# A nanobody against a DUF2959 domain-containing protein

The starting design was a 122-residue nanobody whose three CDR loops lay against a helical surface of the target, a DUF2959 domain-containing protein. All structures and binding outcomes here were predicted, not measured.

Target: MNTWMKTGGLAVVLAAACGCSTMYYSAMEKMGQEKRDILVKRVGKARDAQQETQVVFKDALEQFGSVVRYDGGNLQTQYDKLSAELERCEARAEAVHSRIADVDRVARDLFKEWAAEARQFQNADFRRDSEAKLRETRKNYDRMLSAMQNAEAKIDPVLSVFRDQVLYLKHNLNARALASLQDESAKIEMDVNRLIQDLSAAIAEADQFIQTMVQ

Starting nanobody: QVQLVESGGGLVQAGGSLRLSCAASGLDLYFYNVGWFRQAPGKEREFVAAIGLMGRTEYADSVKGRFTISRDNSKNTQYLQMNSLKPEDTAVYYCAAGTDVGLRSVSDYDYWGQGTQVTVSS

The two are predicted to dock like this:
């Protein structure tokens, strides 16, 4: 307790008889809980950004489908709706990139600090238990982060395809442009579907990680 | 655990109507192709209707104009409105959800309900 606090540069701290050993163990558990709560909150924000991205890309795909199935209504109105959905997708993509970067930064700081604290245990059993939990938590985190990054990597390519189609339609509000868009629609549906599936997997991994951290 | 649960089946006279419901849990139907299939005794499971990821609806020729598939995202539920029912519509009806691009094949779907019996009497 006292000696641990005086080593100060590690941001965490601190010892003695049977009662002090219990108090020390409880203090270390509470500090670990607070750090887990910070990471859990950041993972939750990244998961929410991916969920919102999933929704807006699905909305954009449905609006694109309405344009492809154009049957004599107001094509300018359909284009305007599709263009608005693309802008929403772009905004959500930026949020996903930002939130994943925040999660990774917080997690790296947390794991570095945890490793340093684990090495401070004089009791070899406590050190072994702490290091084992750190390894397990890092493994679960890496699996989740990998799923998030896999989905993230598909966002900008899908946006690029959508942007090209919206721009093409903007310049060619006619039957020839509609026929060309119909020819491309299967590829766009496939690309958006793959992104939606990867986002679903990332959301599920985030939820699983959060659940393991609450235990 | 993903579950799809059909309801609304029963006995109806020819020319009547039924509305089937399929409530989902463990997944959000908004992100899936959703479909209905049916299986009469001694026959293979056959396509009835679907909603694709881009929002298009598809129907088997035998039900087109009589059946309507729909979805209520706020309830995570899909529906099959069946009008002008005929004795040949008698079957167990299954709802399904999948992520494949195709809509009409049993192999396009990953999740299935247990089915609900529809019986159309003369």
């Amino acid at each position: 307790m006292n000696t641990w606090m005086k080593t100060g540069g590690l941001a965490v701290v601190l010892a003695a008889a049977c009662g002090c050993s219990t108090m020390y163990y409880s203090a270390m558990e509470k500090m670990g809980q607070e750090k887990r709560d910070i990471l859990v909150k950041r993972v939750g924000k990244a998961r929410d950004a991916q969920q919102e991205t999933q929704v807006v890309f699905k909305d954009a795909l449905e609006q694109f489908g309405s344009v492809v199935r154009y049957d004599g209504g107001n094509l300018q109105t359909q284009y305007d709706k599709l263009s608005a959905e693309l802008e929403r997708c772009e905004a959500r993509a930026e949020a996903v990139h930002s939130r994943i970067a925040d999660v990774d930064r917080v997690a790296r700081d947390l794991f570095k600090e945890w490793a340093a604290e684990a090495r401070q245990f004089q009791n070899a059993d406590f050190r072994r238990d702490s290091e084992a939990k750190l390894r397990e938590t890092r493994k679960n985190y890496d699996r989740m982060l990998s799923a998030m990054q896999n989905a993230e990597a598909k966002i900008d390519p899908v946006l690029s395809v959508f942007r090209d189609q919206v721009l093409y339609l903007k310049h060619n509000l006619n039957a020839r442009a509609l026929a060309s868009l119909q020819d491309e629609s299967a590829k766009i549906e496939m690309d958006v579907n793959r992104l939606i599936q990867d986002l679903s997997a990332a959301i599920a991994e985030a939820d699983q990680f959060i659940q393991t951290m609450v235990q | 655990q993903v579950q799809l649960v059909e309801s609304g089946g029963g006995l109806v006279q020819a020319g009547g109507s039924l509305r089937l419901s399929c409530a989902a849990s463990g997944l959000d139907l908004y992100f899936y192709n959703v479909g209905w299939f049916r299986q009469a005794p001694g026959k293979e499971r056959e396509f009835v209707a679907a909603i694709g990821l881009m929002g298009r609806t598809e129907y088997a020729d035998s039900v087109k104009g009589r059946f309507t598939i729909s979805r209520d995202n706020s309830k995570n539920t899909q529906y099959l409105q069946m009008n002008s029912l005929k004795p040949e519509d008698t079957a167990v009806y299954y709802c399904a959800a999948g992520t494949d691009v195709g809509l009409r094949s049993v192999s396009d779907y990953d999740y299935w309900g247990q089915g609900t019996q529809v019986t159309v009497s003369s």

Numbering is sequential along each chain and follows no antibody scheme. In CDR1, Y30 rested against target K58 and E62, hydrogen bonded to D59 and made a backbone hydrogen bond with K58. Beside it, F31 covered target Q54, V55, K58 and I196.

In CDR2, L53 met target K58 and N193, and R56 leaned on target R69. M54 nestled among target L61, F64, G65, S185 and E189, with a backbone hydrogen bond to R69. In CDR3, T99 lay against target Q197 and made a backbone hydrogen bond with N193. Framework R71 sat near the like charge of target K58.

## Trial 1: F31L, L53S, G55Q

F31L, L53S and G55Q rendered the binder far weaker in prediction than the starting design, which remained the current lead. The first two shrank side chains lying against target K58, while the third enlarged a glycine that grazed target E62 and R69. No reliable pose emerged, and this trial alone could not assign the loss to one mutation.

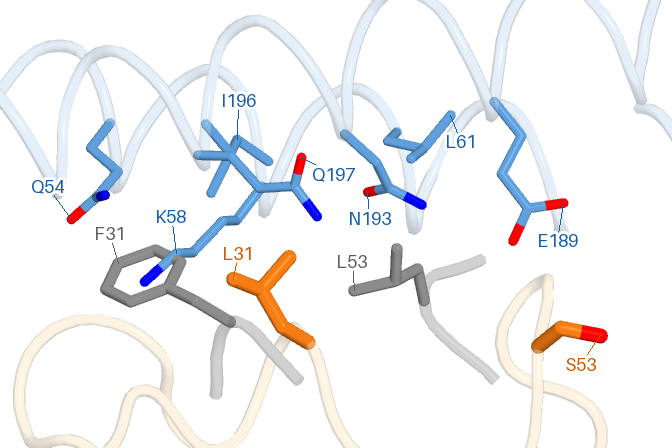
F31L and L53S near target Q54, K58, N193 and I196, with old side chains gray, new ones orange and target residues blue. Dashes in these pictures mark polar contacts in a single prediction; the text counts only contacts that most of the models share.

## Trial 2: F31K

F31K was evaluated alone, and this binder was predicted to bind far more weakly than the current lead. It could not be placed with confidence. Lysine probably suited the site poorly, bringing a positive charge to the nonpolar surface of target V55 and I196, next to the positive K58.

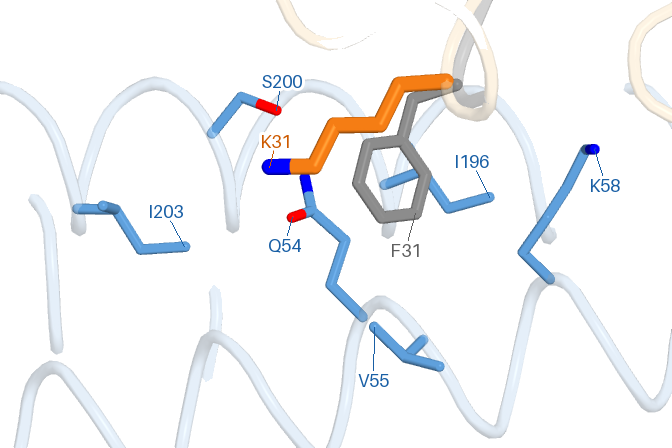
F31K, overlaid on the earlier pose, near target V55, K58 and I196.

## Trial 3: F31L

With F31L, the modelled interaction was reinforced, and this variant became the current lead. Leucine kept the contacts with target Q54, K58 and I196 but gave up V55, while binder Y30 gained packing against target D59. The site apparently accepted a hydrophobic side chain without a ring. This also suggested that the loss in trial 1 involved L53S, G55Q or both.

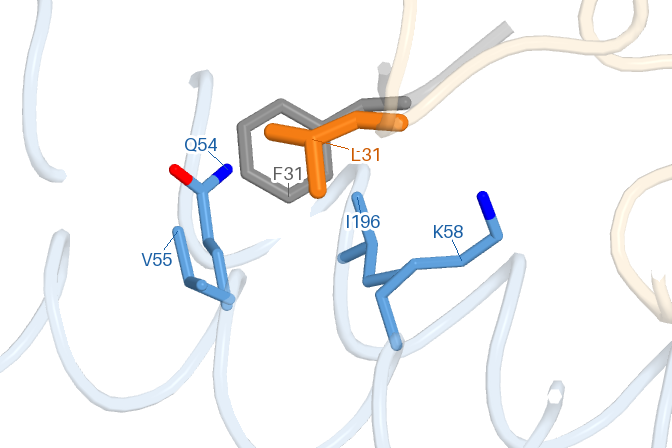
F31L beside target Q54, V55, K58 and I196.

## Trial 4: Y30H, R56Y

Y30H and R56Y were predicted to make the binder far less potent than the current lead. No dependable pose was found. Binder R56 had only brushed target R69, whereas Y30 had engaged K58, D59 and E62. The shorter histidine may have failed to reach D59, though a bulky ring at binder position 56 could also have interfered.

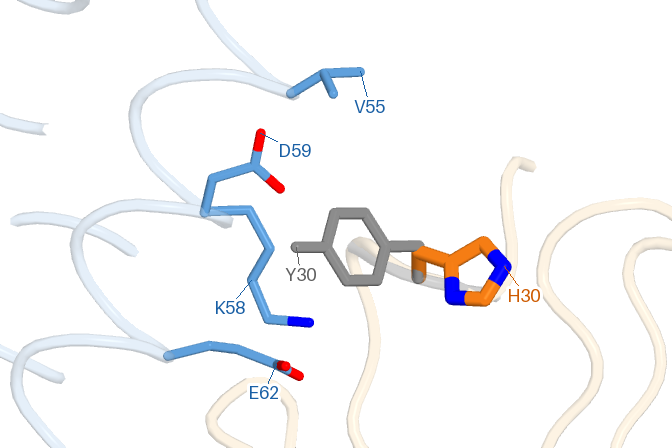
Y30H, overlaid on the earlier pose, near target K58, D59 and E62.

## Trial 5: Y30I, G55Q, T99K

The binder carrying Y30I, G55Q and T99K had much weaker computed binding than the current lead. Its placement was uncertain, and each mutation offered a possible cause. Isoleucine could not replace tyrosine's hydrogen bond to target D59, glutamine added bulk near E62 and R69, and lysine put a long, charged chain beside N193 and Q197.

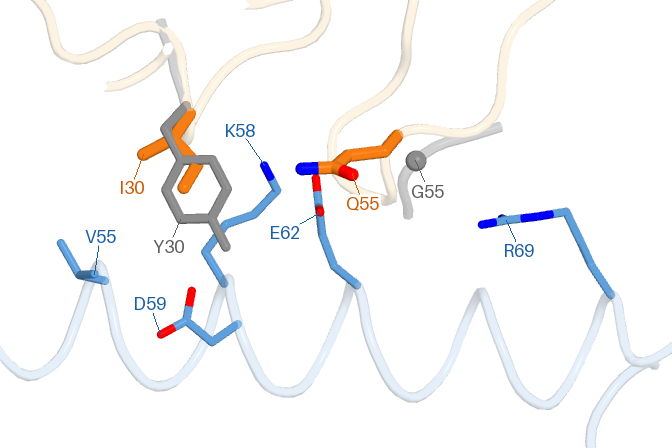
Y30I and G55Q, overlaid on the earlier pose, near target K58, D59, E62 and R69.

## Trial 6: Y30F, L31F, N33P

Together, Y30F, L31F and N33P severely undermined the predicted interaction. F30 kept its packing and backbone hydrogen bond with target K58 but lost D59 and E62, consistent with a role for the tyrosine hydroxyl. F31 regained target V55, P33 lost asparagine's faint contact with target E189, and binder R71 lost a salt bridge to target E62. Proline may also have distorted CDR1, so the missing hydroxyl could not take sole blame.

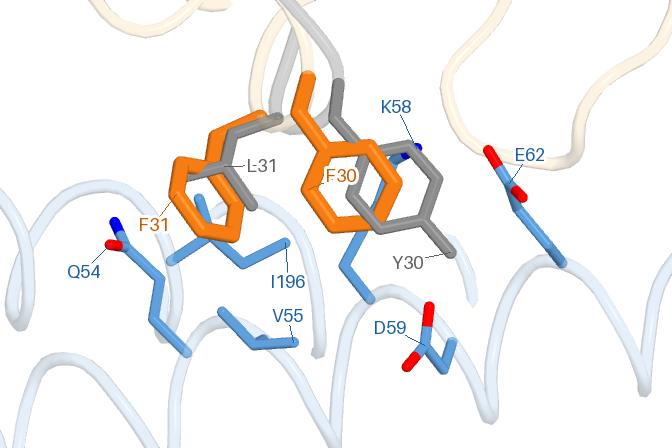
L31F and Y30F beside target V55, K58, D59, E62 and I196.

## Trial 7: R56N, T99M

R56N and T99M left the binder with far lower expected affinity than the current lead. The complex could not be modelled reliably. Since binder R56 had made little contact, one plausible cause was that methionine was too large for the place threonine had occupied by target N193 and Q197.

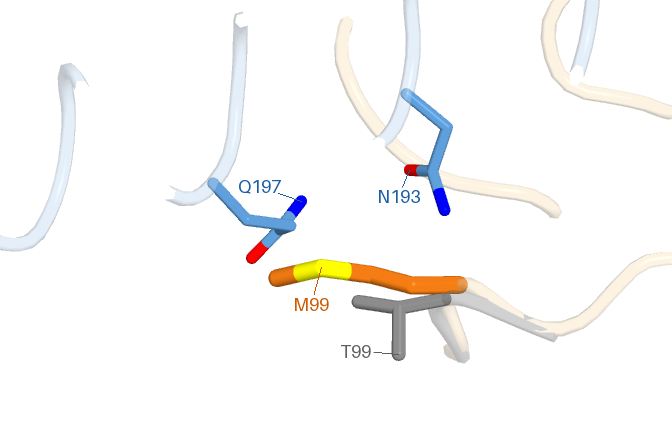
T99M, overlaid on the earlier pose, near target N193 and Q197.

## Trial 8: M54Y

Evaluated by itself, M54Y gave far weaker predicted binding than the current lead. No convincing pose remained. Methionine's flexible, unbranched chain had fitted between target L61, F64 and G65 on one side and S185 and E189 on the other. A rigid ring probably could not follow the same path.

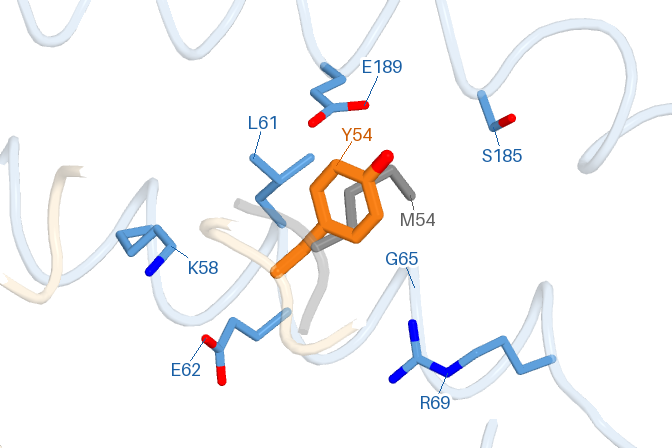
M54Y, overlaid on the earlier pose, near target L61, G65, S185 and E189.

## Trial 9: L31F, V34L, R56G

The combination of L31F, V34L and R56G strengthened the computed interaction, and all three were carried forward in the current lead. F31 recovered target V55, while binder Y30 lost its packing on target D59 but kept the hydrogen bond. L34, like the valine before it, had no stable target contact, and G56 only skimmed target R69, as arginine had.

The contacts did not explain the gain. Because leucine had beaten phenylalanine in trial 3, the benefit more likely came from V34L, R56G or both, perhaps through loop shape or the removal of a positive charge near target R69.

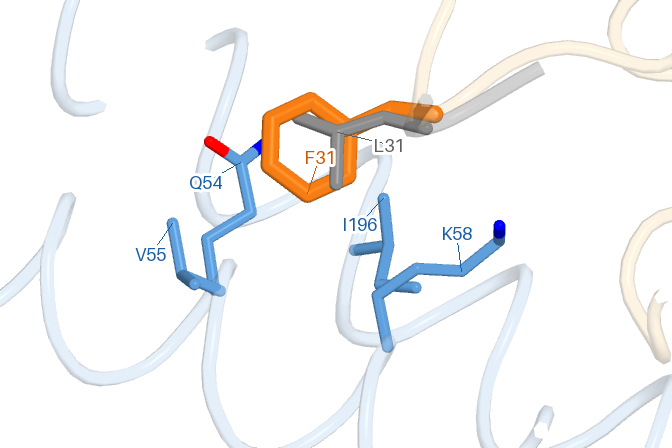
L31F beside target Q54, V55, K58 and I196.

## Trial 10: Y30H, M54W

Y30H and M54W made the binder much less potent than the current lead in prediction. No trustworthy pose was obtained. Histidine again shortened the side chain that reached target D59, and tryptophan brought a ring even larger than tyrosine's to the space by target L61, F64 and V68. Either could have been responsible.

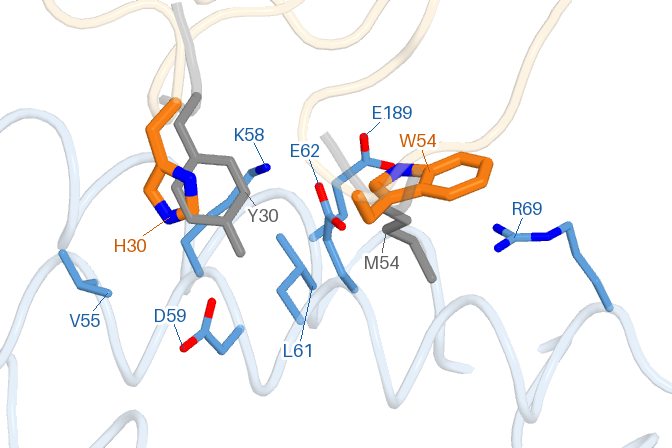
M54W and Y30H, overlaid on the earlier pose, near target K58, D59, L61 and E189.

## Trial 11: Y30R, M54V

With Y30R and M54V, the binder was expected to bind far more weakly than the current lead. Its position on the target was unresolved. Arginine might have paired with target D59 or E62, but it would also have sat beside the positive K58. The short, branched valine may have left methionine's space partly empty.

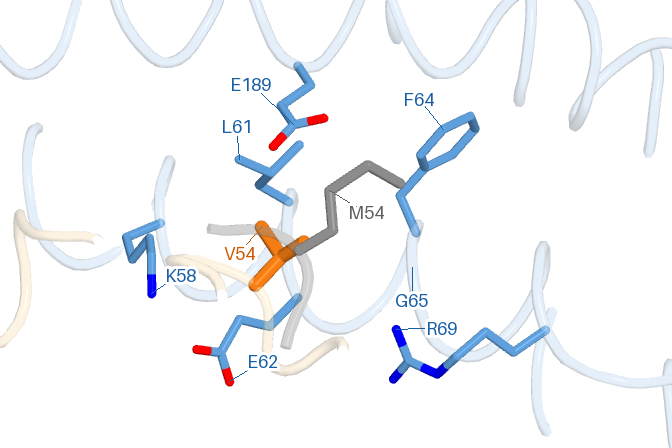
M54V, overlaid on the earlier pose, near target L61, F64, G65 and E189.

## Trial 12: Y30E, F31H

Y30E and F31H sharply weakened the modelled interaction. There was no reliable pose to inspect. Glutamate may have been repelled by target D59 and E62, while histidine offered a more polar ring to the hydrophobic V55 and I196.

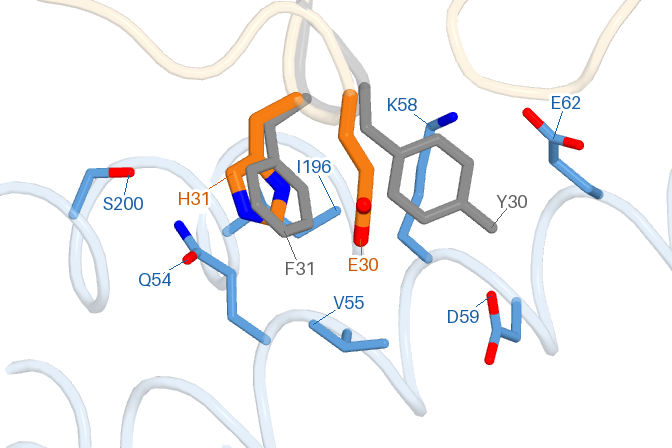
F31H and Y30E, overlaid on the earlier pose, near target V55, D59, E62 and I196.

## Trial 13: M54I, G55L

M54I and G55L put the binder's predicted affinity far below that of the current lead. The variant could not be confidently positioned. Isoleucine preserved hydrophobicity, but its branch near the backbone may have fitted poorly by target L61. Replacing the neighbouring glycine could equally have crowded or strained CDR2.

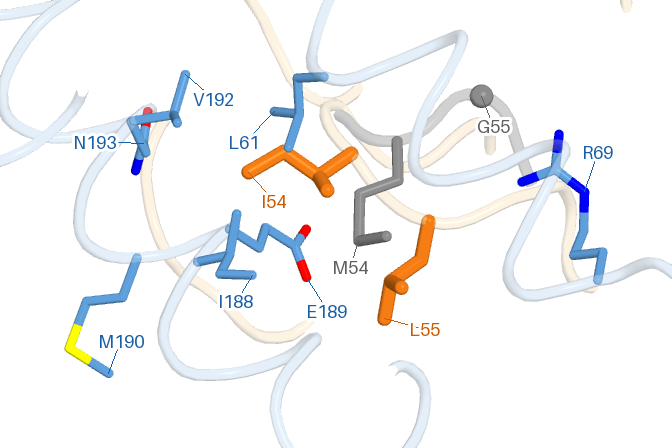
M54I and G55L, overlaid on the earlier pose, near target L61, R69, E189 and N193.

## Trial 14: F31Q, L53H

F31Q and L53H were evaluated together, and computed binding was far weaker than for the current lead. No credible pose resulted. Both mutations put polar groups where hydrophobic side chains had flanked target K58, plausibly spoiling the packing that extended to I196 on one side and to E189 and N193 on the other.

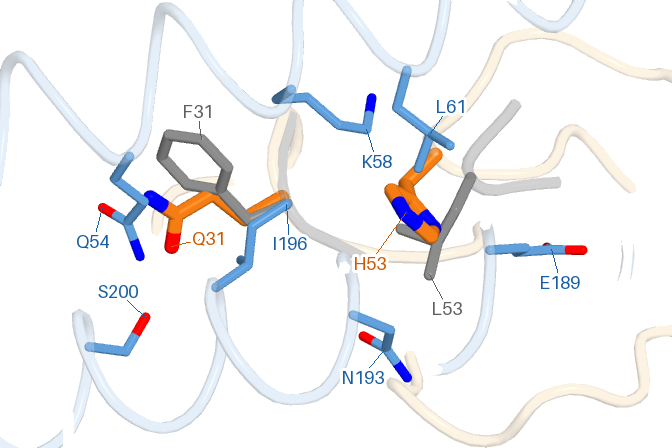
F31Q and L53H, overlaid on the earlier pose, near target K58, E189, N193 and I196.

## Trial 15: D28N, T99S

With D28N and T99S, the predicted interaction was reinforced, and both entered the current lead. Serine kept the backbone hydrogen bond to target N193 but no longer packed against Q197. Binder position 28 lost a negative charge and had no lasting target contact before or after. These contacts did not account for the improvement, and neither mutation could be credited alone.

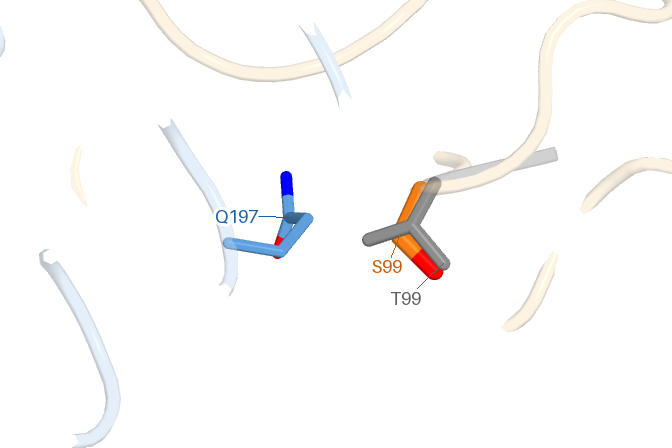
T99S beside target Q197.

## Trial 16: Y30N, G55L

Y30N and G55L were predicted to render the binder far less potent than the current lead. Its pose was again uncertain. Asparagine can form hydrogen bonds, but probably lacked the reach and surface to span target K58, D59 and E62. Leucine also added bulk where glycine had passed close to target E62 and R69.

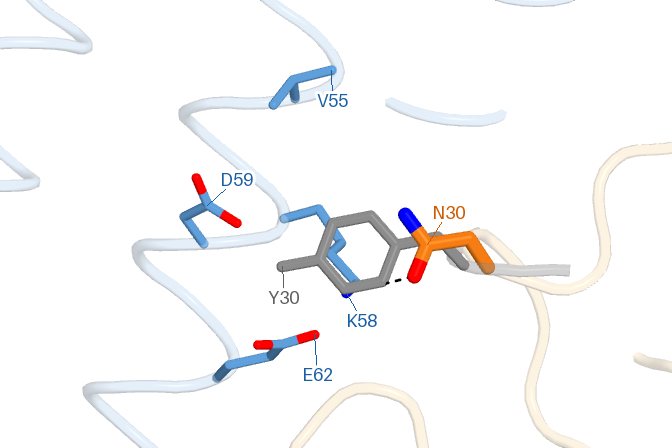
Y30N beside target V55, K58, D59 and E62.

## The best design

The design from trial 15 was the best overall, with far better predicted binding than the start. It carried D28N, V34L, R56G and T99S, while position 31 had returned to phenylalanine.

Final nanobody: QVQLVESGGGLVQAGGSLRLSCAASGLNLYFYNLGWFRQAPGKEREFVAAIGLMGGTEYADSVKGRFTISRDNSKNTQYLQMNSLKPEDTAVYYCAAGSDVGLRSVSDYDYWGQGTQVTVSS

Its interface was modelled with confidence and retained the original contacts of Y30, F31, L53 and M54. Relative to the start, F31 added a backbone hydrogen bond to target Q197, and L53 added one to target K58. Binder L53 and V101 lay against target E189, and R71 formed a salt bridge with target E62 while staying near K58. These additions all involved unmutated residues, suggesting that the mutations helped indirectly.

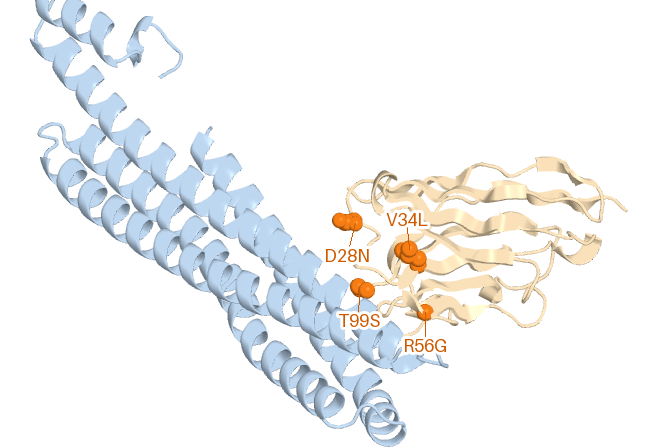
The final complex, with the target pale blue, the binder pale orange and side chains that differ from the start as orange spheres.

## What this target wants from a binder

The predictions favored an interface carried by binder positions 30, 31, 53 and 54. Tyrosine at 30 supplied both a ring against target K58 and E62 and a hydrogen bond to D59. Position 31 suited a hydrophobic side chain, leucine or phenylalanine, against target K58 and I196. Leucine at 53 spanned target K58 and N193, and flexible methionine at 54 fitted between target L61 and E189. Around this core, the best design had small residues: glycine at 55 and 56, and serine at 99, bonded through the backbone to target N193.

The clearest things to avoid were lysine at 31 and tyrosine at 54, each of which greatly weakened predicted binding by itself. The predictions also disfavored every variant that replaced Y30, G55 or M54, made 31 or 53 polar, put proline at 33 or lengthened 99. Those further changes were tried only in combinations, so their individual costs remained uncertain.